Design review: a minibinder for cytochrome c oxidase subunit 6B-like protein new16

The binder covers one face of a helix near the C-terminus of cytochrome c oxidase subunit 6B-like protein new16, from Golovinomyces cichoracearum. This face carries a nonpolar strip bordered by lysines and glutamates. All structures and binding effects here are computed estimates that only experiments could confirm.

Target sequence: MAPTFFTTSTSTATATIAPDRSKREKCWLARDNFFSCLDKHNIVDSIREKNKVDKVCRNENTSFEADCISSWVTYFKQRRVAEWKKSQAIEKLEAEGAVRLEGQLPPPPVKR

Starting 94-residue binder: SRARRRAKRRLRNALLIALGILVKVGGPQMARVGKRVRRHIRRAVRRNDFRRARRIASTMERLVRIIPLSRSQRRSARRGLRAARRRIRRLARQ

Folding the sequences together gives this model.
Amino acid sequence: MAPTFFTTSTSTATATIAPDRSKREKCWLARDNFFSCLDKHNIVDSIREKNKVDKVCRNENTSFEADCISSWVTYFKQRRVAEWKKSQAIEKLEAEGAVRLEGQLPPPPVKR
Amino acid sequence: SRARRRAKRRLRNALLIALGILVKVGGPQMARVGKRVRRHIRRAVRRNDFRRARRIASTMERLVRIIPLSRSQRRSARRGLRAARRRIRRLARQ
Repeated sequence: MAPTFFTTSTSTATATIAPDRSKREKCWLARDNFFSCLDKHNIVDSIREKNKVDKVCRNENTSFEADCISSWVTYFKQRRVAEWKKSQAIEKLEAEGAVRLEGQLPPPPVKR
Repeated sequence: SRARRRAKRRLRNALLIALGILVKVGGPQMARVGKRVRRHIRRAVRRNDFRRARRIASTMERLVRIIPLSRSQRRSARRGLRAARRRIRRLARQ
């Protein structure tokens, strides 16, 4: 007799939530809540702007870091920046081809 | 000259192939702008605007690093963009 519980997430079985899936869902919810806070405060790079995050999104970041494995926290924070950079590069490409698309700001005092 | 026209066609095609890879996997924003960027490439090559062609190639190189391409897609796009840079250098010297 094969184990009847080994695979299927039927709707009723789903109600008794496997621990690993429940933990992933908590992590994703905390991530989404933290990123919503970042959006509200116009923060793209939460790693570089840690001081502002601690002022305006501390609780959300704390929950996110508590509910997710630390490597996932780092991955999601870095991915947010990469997606923003991608969006900026695509806008520049559309706007007449090759405008400057640096991962860094242009050097402001180039001269003189 | 026949050789120069051939080089321009190869430059145009290399840039369009690299763009095609980016449009295929770059998500909705990249797909939405694809037609306009194709026009920019064709116009720049047709008008011998190799400064603009170089800028387009450079921007696509940055996108190749940012967009999550498969290893083979990234290699193919980089190979095409290197070839495009070589052709731009040759055409701009004339």

At the start, binder M30, V33 and V37 in helix 2 and T59 and L63 in helix 3 cover the strip, formed by target A89, I90 and L93. Binder G26 and Q29 hydrogen-bond to target K86 and S87 at one end, and binder H40 and R52 to the target backbone at the other. Each design is compared with its parent, the best design so far, and its changes carry forward only if it improves on that parent.

1. Binding-wise, the R55->I, L63->W design is predicted to be severely impaired. In the parent, L63 rests against target A89 and I90, while R55 has no lasting contact. The new design cannot be placed reliably on the target. Tryptophan may be too bulky here, though the two changes cannot be separated.

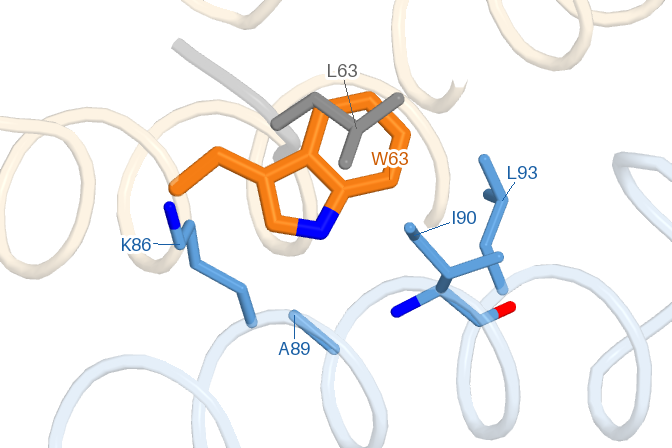
L63->W beside target K86, A89, I90 and L93, with the old side chain gray, the new one orange and target residues blue. In every panel, a dashed line is a polar contact in that particular model; only those that persist from model to model count as bonds in the text.

2. Relative to the parent, V33->M, R52->M and R55->A make a far poorer predicted binder, with no dependable binding mode. The parent's V33 meets target I90 and E94, and its R52 hydrogen-bonds to the backbone of target E96. Methionine's side chain cannot donate that bond at 52 and may crowd position 33.

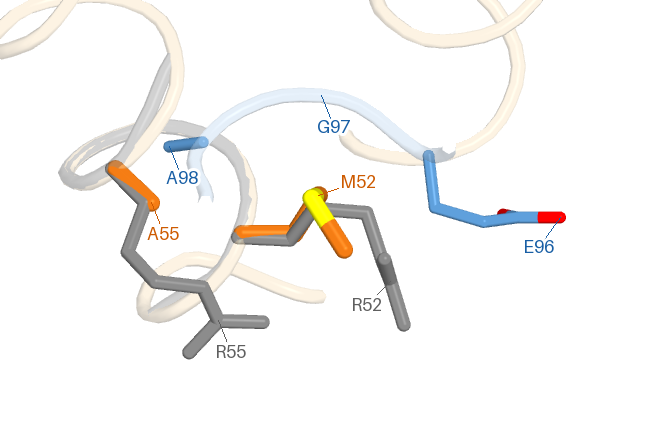
R52->M and R55->A near target E96, G97 and A98, overlaid on the parent's pose.

3. R55->Y and I66->R are expected to leave the binder much weaker. Both lie in helix 3, where the parent's I66 leans on target K86. Arginine would put like charges together there, a possible reason why no clear complex emerges.

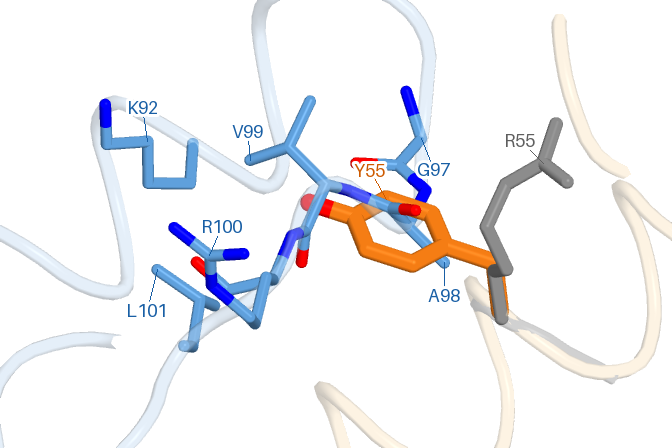
R55->Y near target K92 and G97 through L101, overlaid on the parent's pose.

4. The T59->I, R62->L design's modelled grip is tighter than before, and it becomes the parent. Where T59 touched only target L93, I59 also reaches A89 and K92. L62 grazes target A89, where R62 had no stable partner, and binder L63 gains target K86. Fuller nonpolar coverage by helix 3 probably helps, although neither change is tested alone.

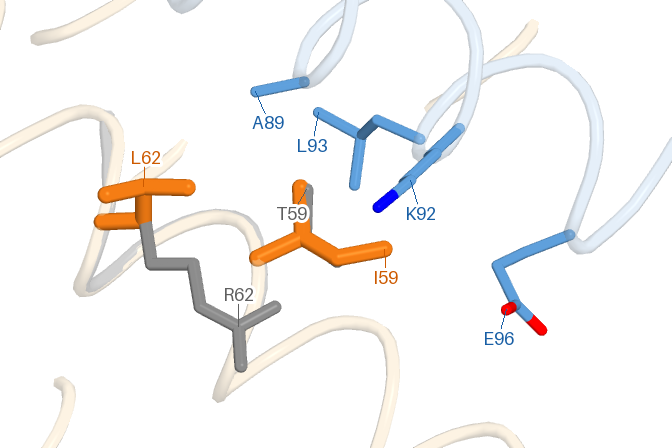
T59->I and R62->L beside target A89, K92, L93 and E96, with the old binder overlaid on the new pose.

5. In predicted binding, the V33->K, I67->D design is badly impaired. The parent sets V33 against target I90 and E94, and loop residue I67 against target K86. Each new charge could complement a target neighbour, yet the binder finds no settled position, suggesting that these sites need nonpolar packing more.

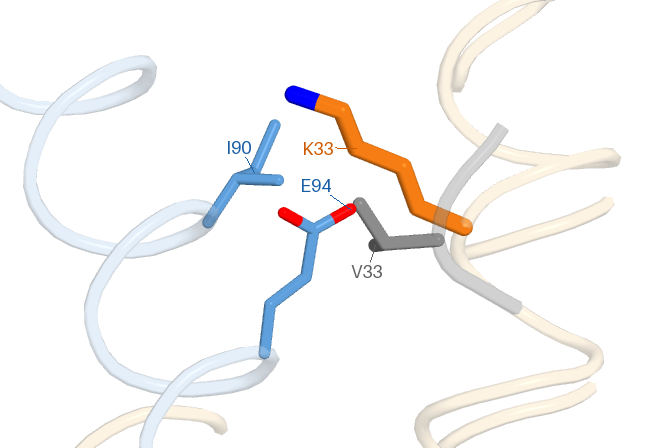
V33->K beside target I90 and E94.

6. Compared with the parent, M30->D and R43->D give a poorer computed binder. Position 30 trades packing against target I90 for a salt bridge to K86, while position 43 stays unengaged. The hydrogen bonds from binder G26 and Q29 to target K86 and S87 disappear, and the new bridge apparently fails to repay these losses.

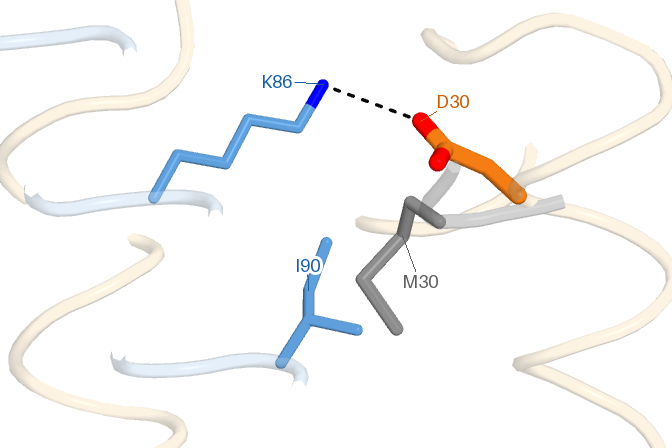
M30->D beside target K86 and I90, with the old binder overlaid on the new pose.

7. R47->K and I66->V leave the binder about equally good in prediction, so the parent stays. The smaller valine keeps isoleucine's contacts with target K85 and K86, and neither side chain at 47 holds the target steadily. Binder I59 also reaches target E96, without evident benefit.

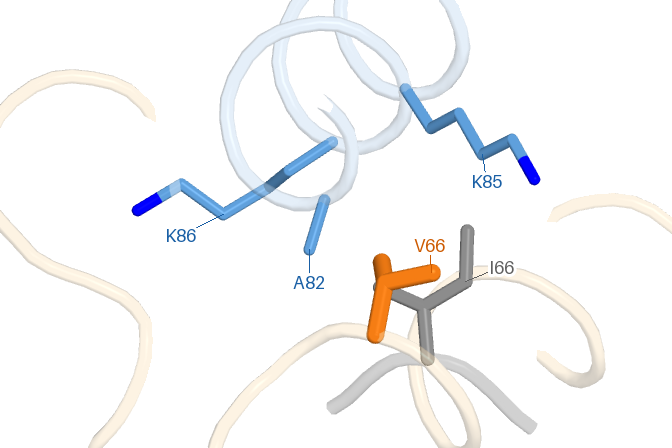
I66->V beside target A82, K85 and K86.

8. With R43->P and L63->I, the expected grip is far looser, and the binder's placement becomes uncertain. The parent's L63 fits among target K86, A89 and I90, where isoleucine's branching may fit badly. R43 has no regular partner, but proline could distort helix 2.

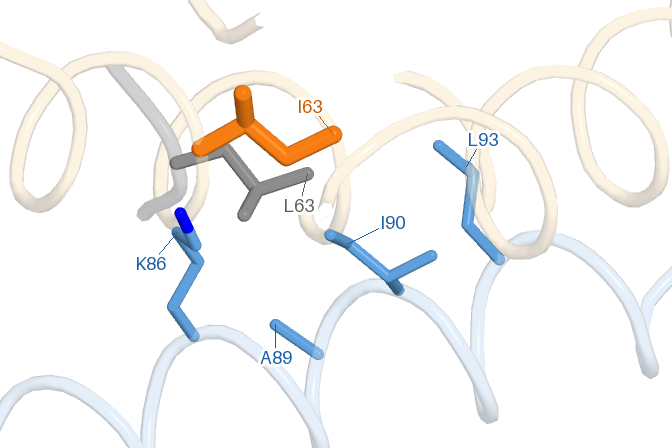
L63->I near target K86, A89, I90 and L93, overlaid on the parent's pose.

9. For the I59->L, I66->P design, computed binding is greatly impaired, with no convincing docked arrangement. In the parent, I59 covers target A89, K92 and L93, and I66 covers K85 and K86. Leucine may alter the first fit, or proline may disturb the end of helix 3.

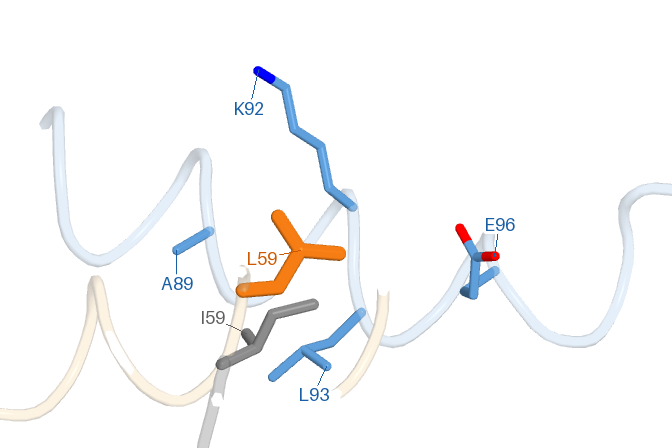
I59->L beside target A89, K92, L93 and E96.

10. Against the parent, V33->L and R36->E make a much poorer modelled binder. V33 had packed against target I90 and E94, and R36 had formed a salt bridge with that glutamate. The new complex is too uncertain to read, but charge repulsion and extra bulk are both plausible causes.

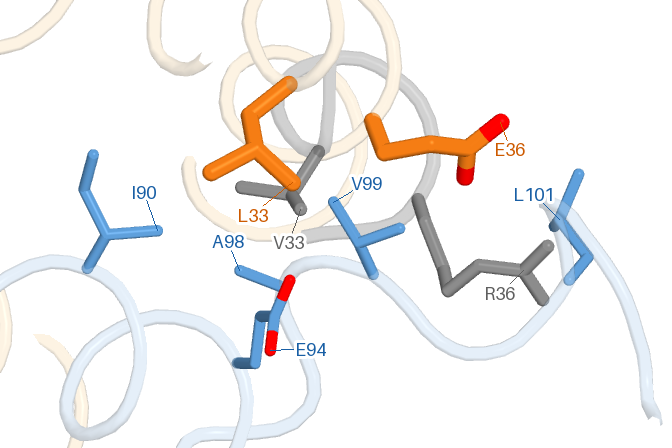
V33->L and R36->E near target I90, E94, A98, V99 and L101.

11. G26->A, R43->E and I67->K are predicted to leave the binder far weaker, without a well-defined interface. In the parent, G26 of helix 1 hydrogen-bonds through its backbone to target K86, I67 lies against the same lysine, and R43 is free. A methyl group might crowd this spot, and K67 might repel the target lysine.

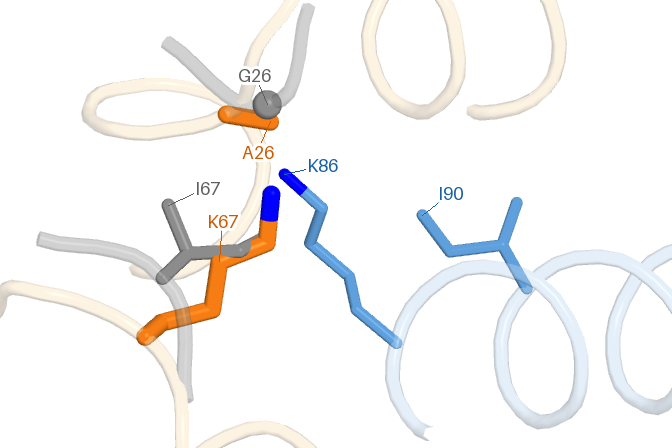
I67->K and G26->A beside target K86 and I90.

12. The L62->E, I66->V design's computed grip is tighter, making it the new parent. E62 replaces a glancing contact with target A89 by a salt bridge to K92. V66 retains target K85 and K86, and its backbone hydrogen-bonds to target R79. Meanwhile, binder Q29 loses its bond to the target S87 backbone, and binder L63 loses target I90. Since V66 also appears in the neutral design 7, E62 is the likelier contributor, though it is not isolated.

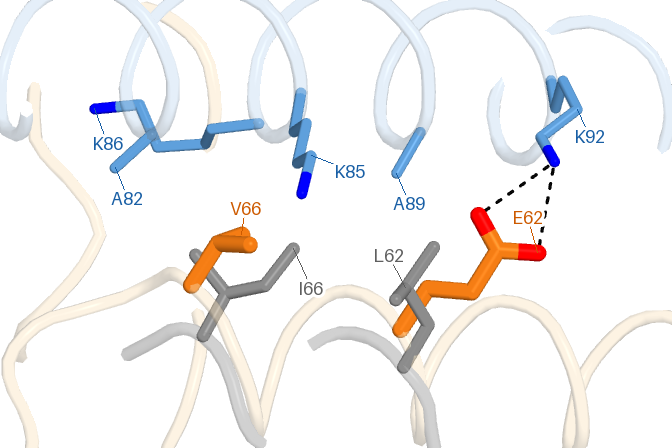
I66->V and L62->E beside target A82, K85, K86, A89 and K92.

13. Binding by the M30->W, R52->Y design is expected to be heavily impaired, and no trustworthy complex results. The parent's M30 touches target I90, while its R52 pairs with target E96 but sits near the like-charged R100. Tyrosine would remove both the attraction and the repulsion, and tryptophan may overfill position 30.

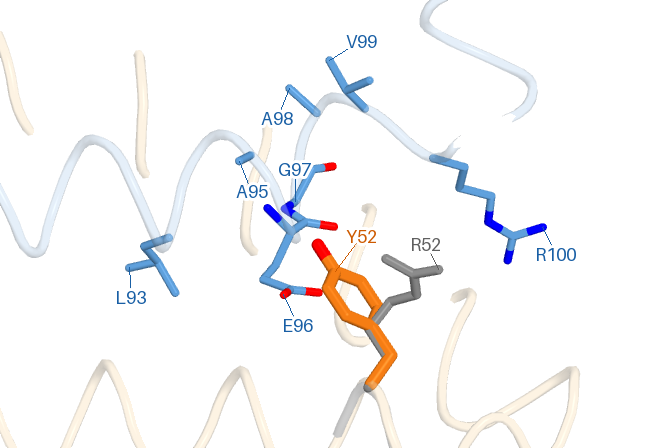
R52->Y near target L93, E96, V99 and R100, overlaid on the parent's pose.

14. Relative to the parent, V23->A, Q29->R and V37->I make a better predicted binder, and all three carry forward. R29 keeps glutamine's contacts with target S87 and I90 and adds a salt bridge to E94, which binder R36 gives up. I37 extends from target L93 to E96, while position 23 still has no persistent contact. Binder M30 and V33 gain target L93 as binder I56 loses it, and V33 leaves target I90. The gain may reflect the new charge pairing, the repacking or both.

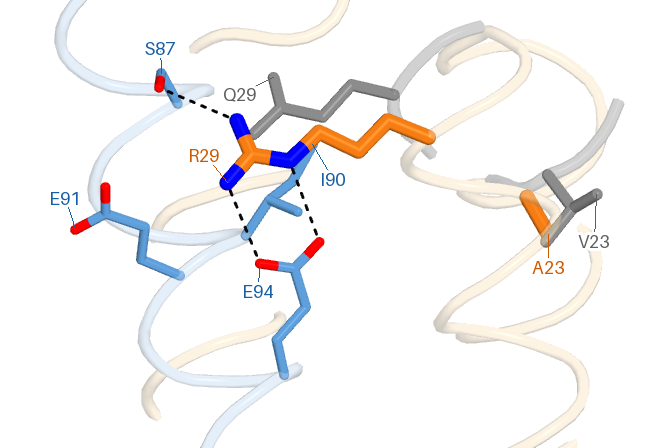
Q29->R and V23->A, shown with target S87, I90, E91 and E94.

15. I37->V and V66->P leave the binder weaker in the model. V37 keeps target L93 but no longer reaches E96. P66 preserves valine's contacts with target R79, A82, K85 and K86. The contacts therefore point to position 37, though strain from proline remains possible.

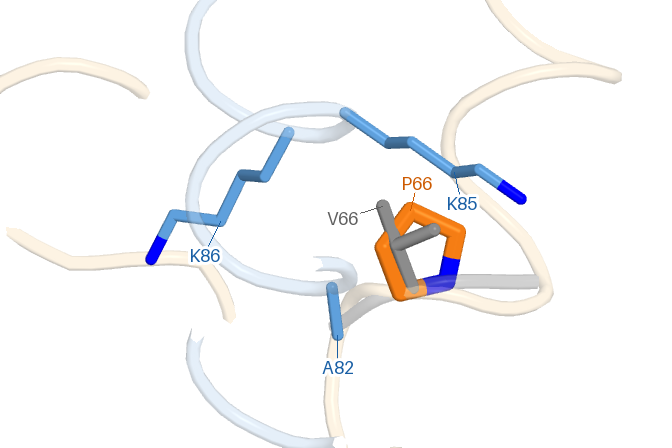
V66->P beside target A82, K85 and K86.

16. The D49->E, S72->R design's predicted grip is essentially no tighter or looser, and the parent stays. Position 49 lies in a loop and 72 in helix 4, and neither engages the target consistently before or after.

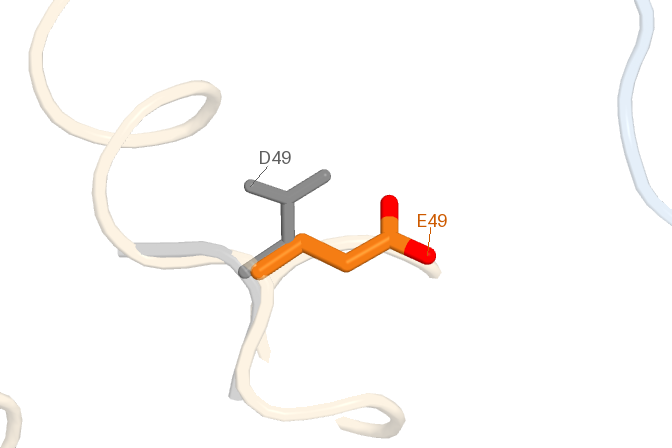
D49->E, with no target residue close enough to draw.

Design 14 is the best overall, with a confidently modelled interface and far better predicted binding than the start. It carries V23->A, Q29->R, V37->I, T59->I, R62->E and I66->V.

Final sequence: SRARRRAKRRLRNALLIALGILAKVGGPRMARVGKRIRRHIRRAVRRNDFRRARRIASIMEELVRVIPLSRSQRRSARRGLRAARRRIRRLARQ

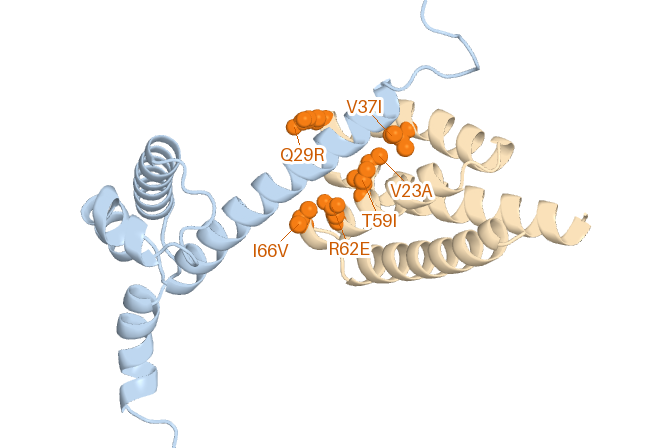
The final complex, with the target pale blue, the binder pale orange and side chains that differ from the start as orange spheres.

The predictions favor moderately sized nonpolar side chains over target A89, I90 and L93, supplied by binder M30, V33, I37, I59 and L63. Around target K86, they favor the backbone hydrogen bond from binder G26, valine or isoleucine at 66, and isoleucine at 67. Complementary charges suit the rim: binder R29 pairs with target E94, E62 with target K92, R55 with target E96, and R43 and R47 with target E102. Binder H40 adds hydrogen bonds to the target backbone at E96 and G97.

The predictions disfavor designs with tryptophan at binder position 30 or 63, charges at 30, 33, 66 or 67, glutamate at 36, uncharged replacements at 52 or 55, or proline in the interface helices. Even conservative swaps of binder V33, I59 and L63 accompany large predicted losses. Every design combines changes, so these preferences remain inferences about individual positions.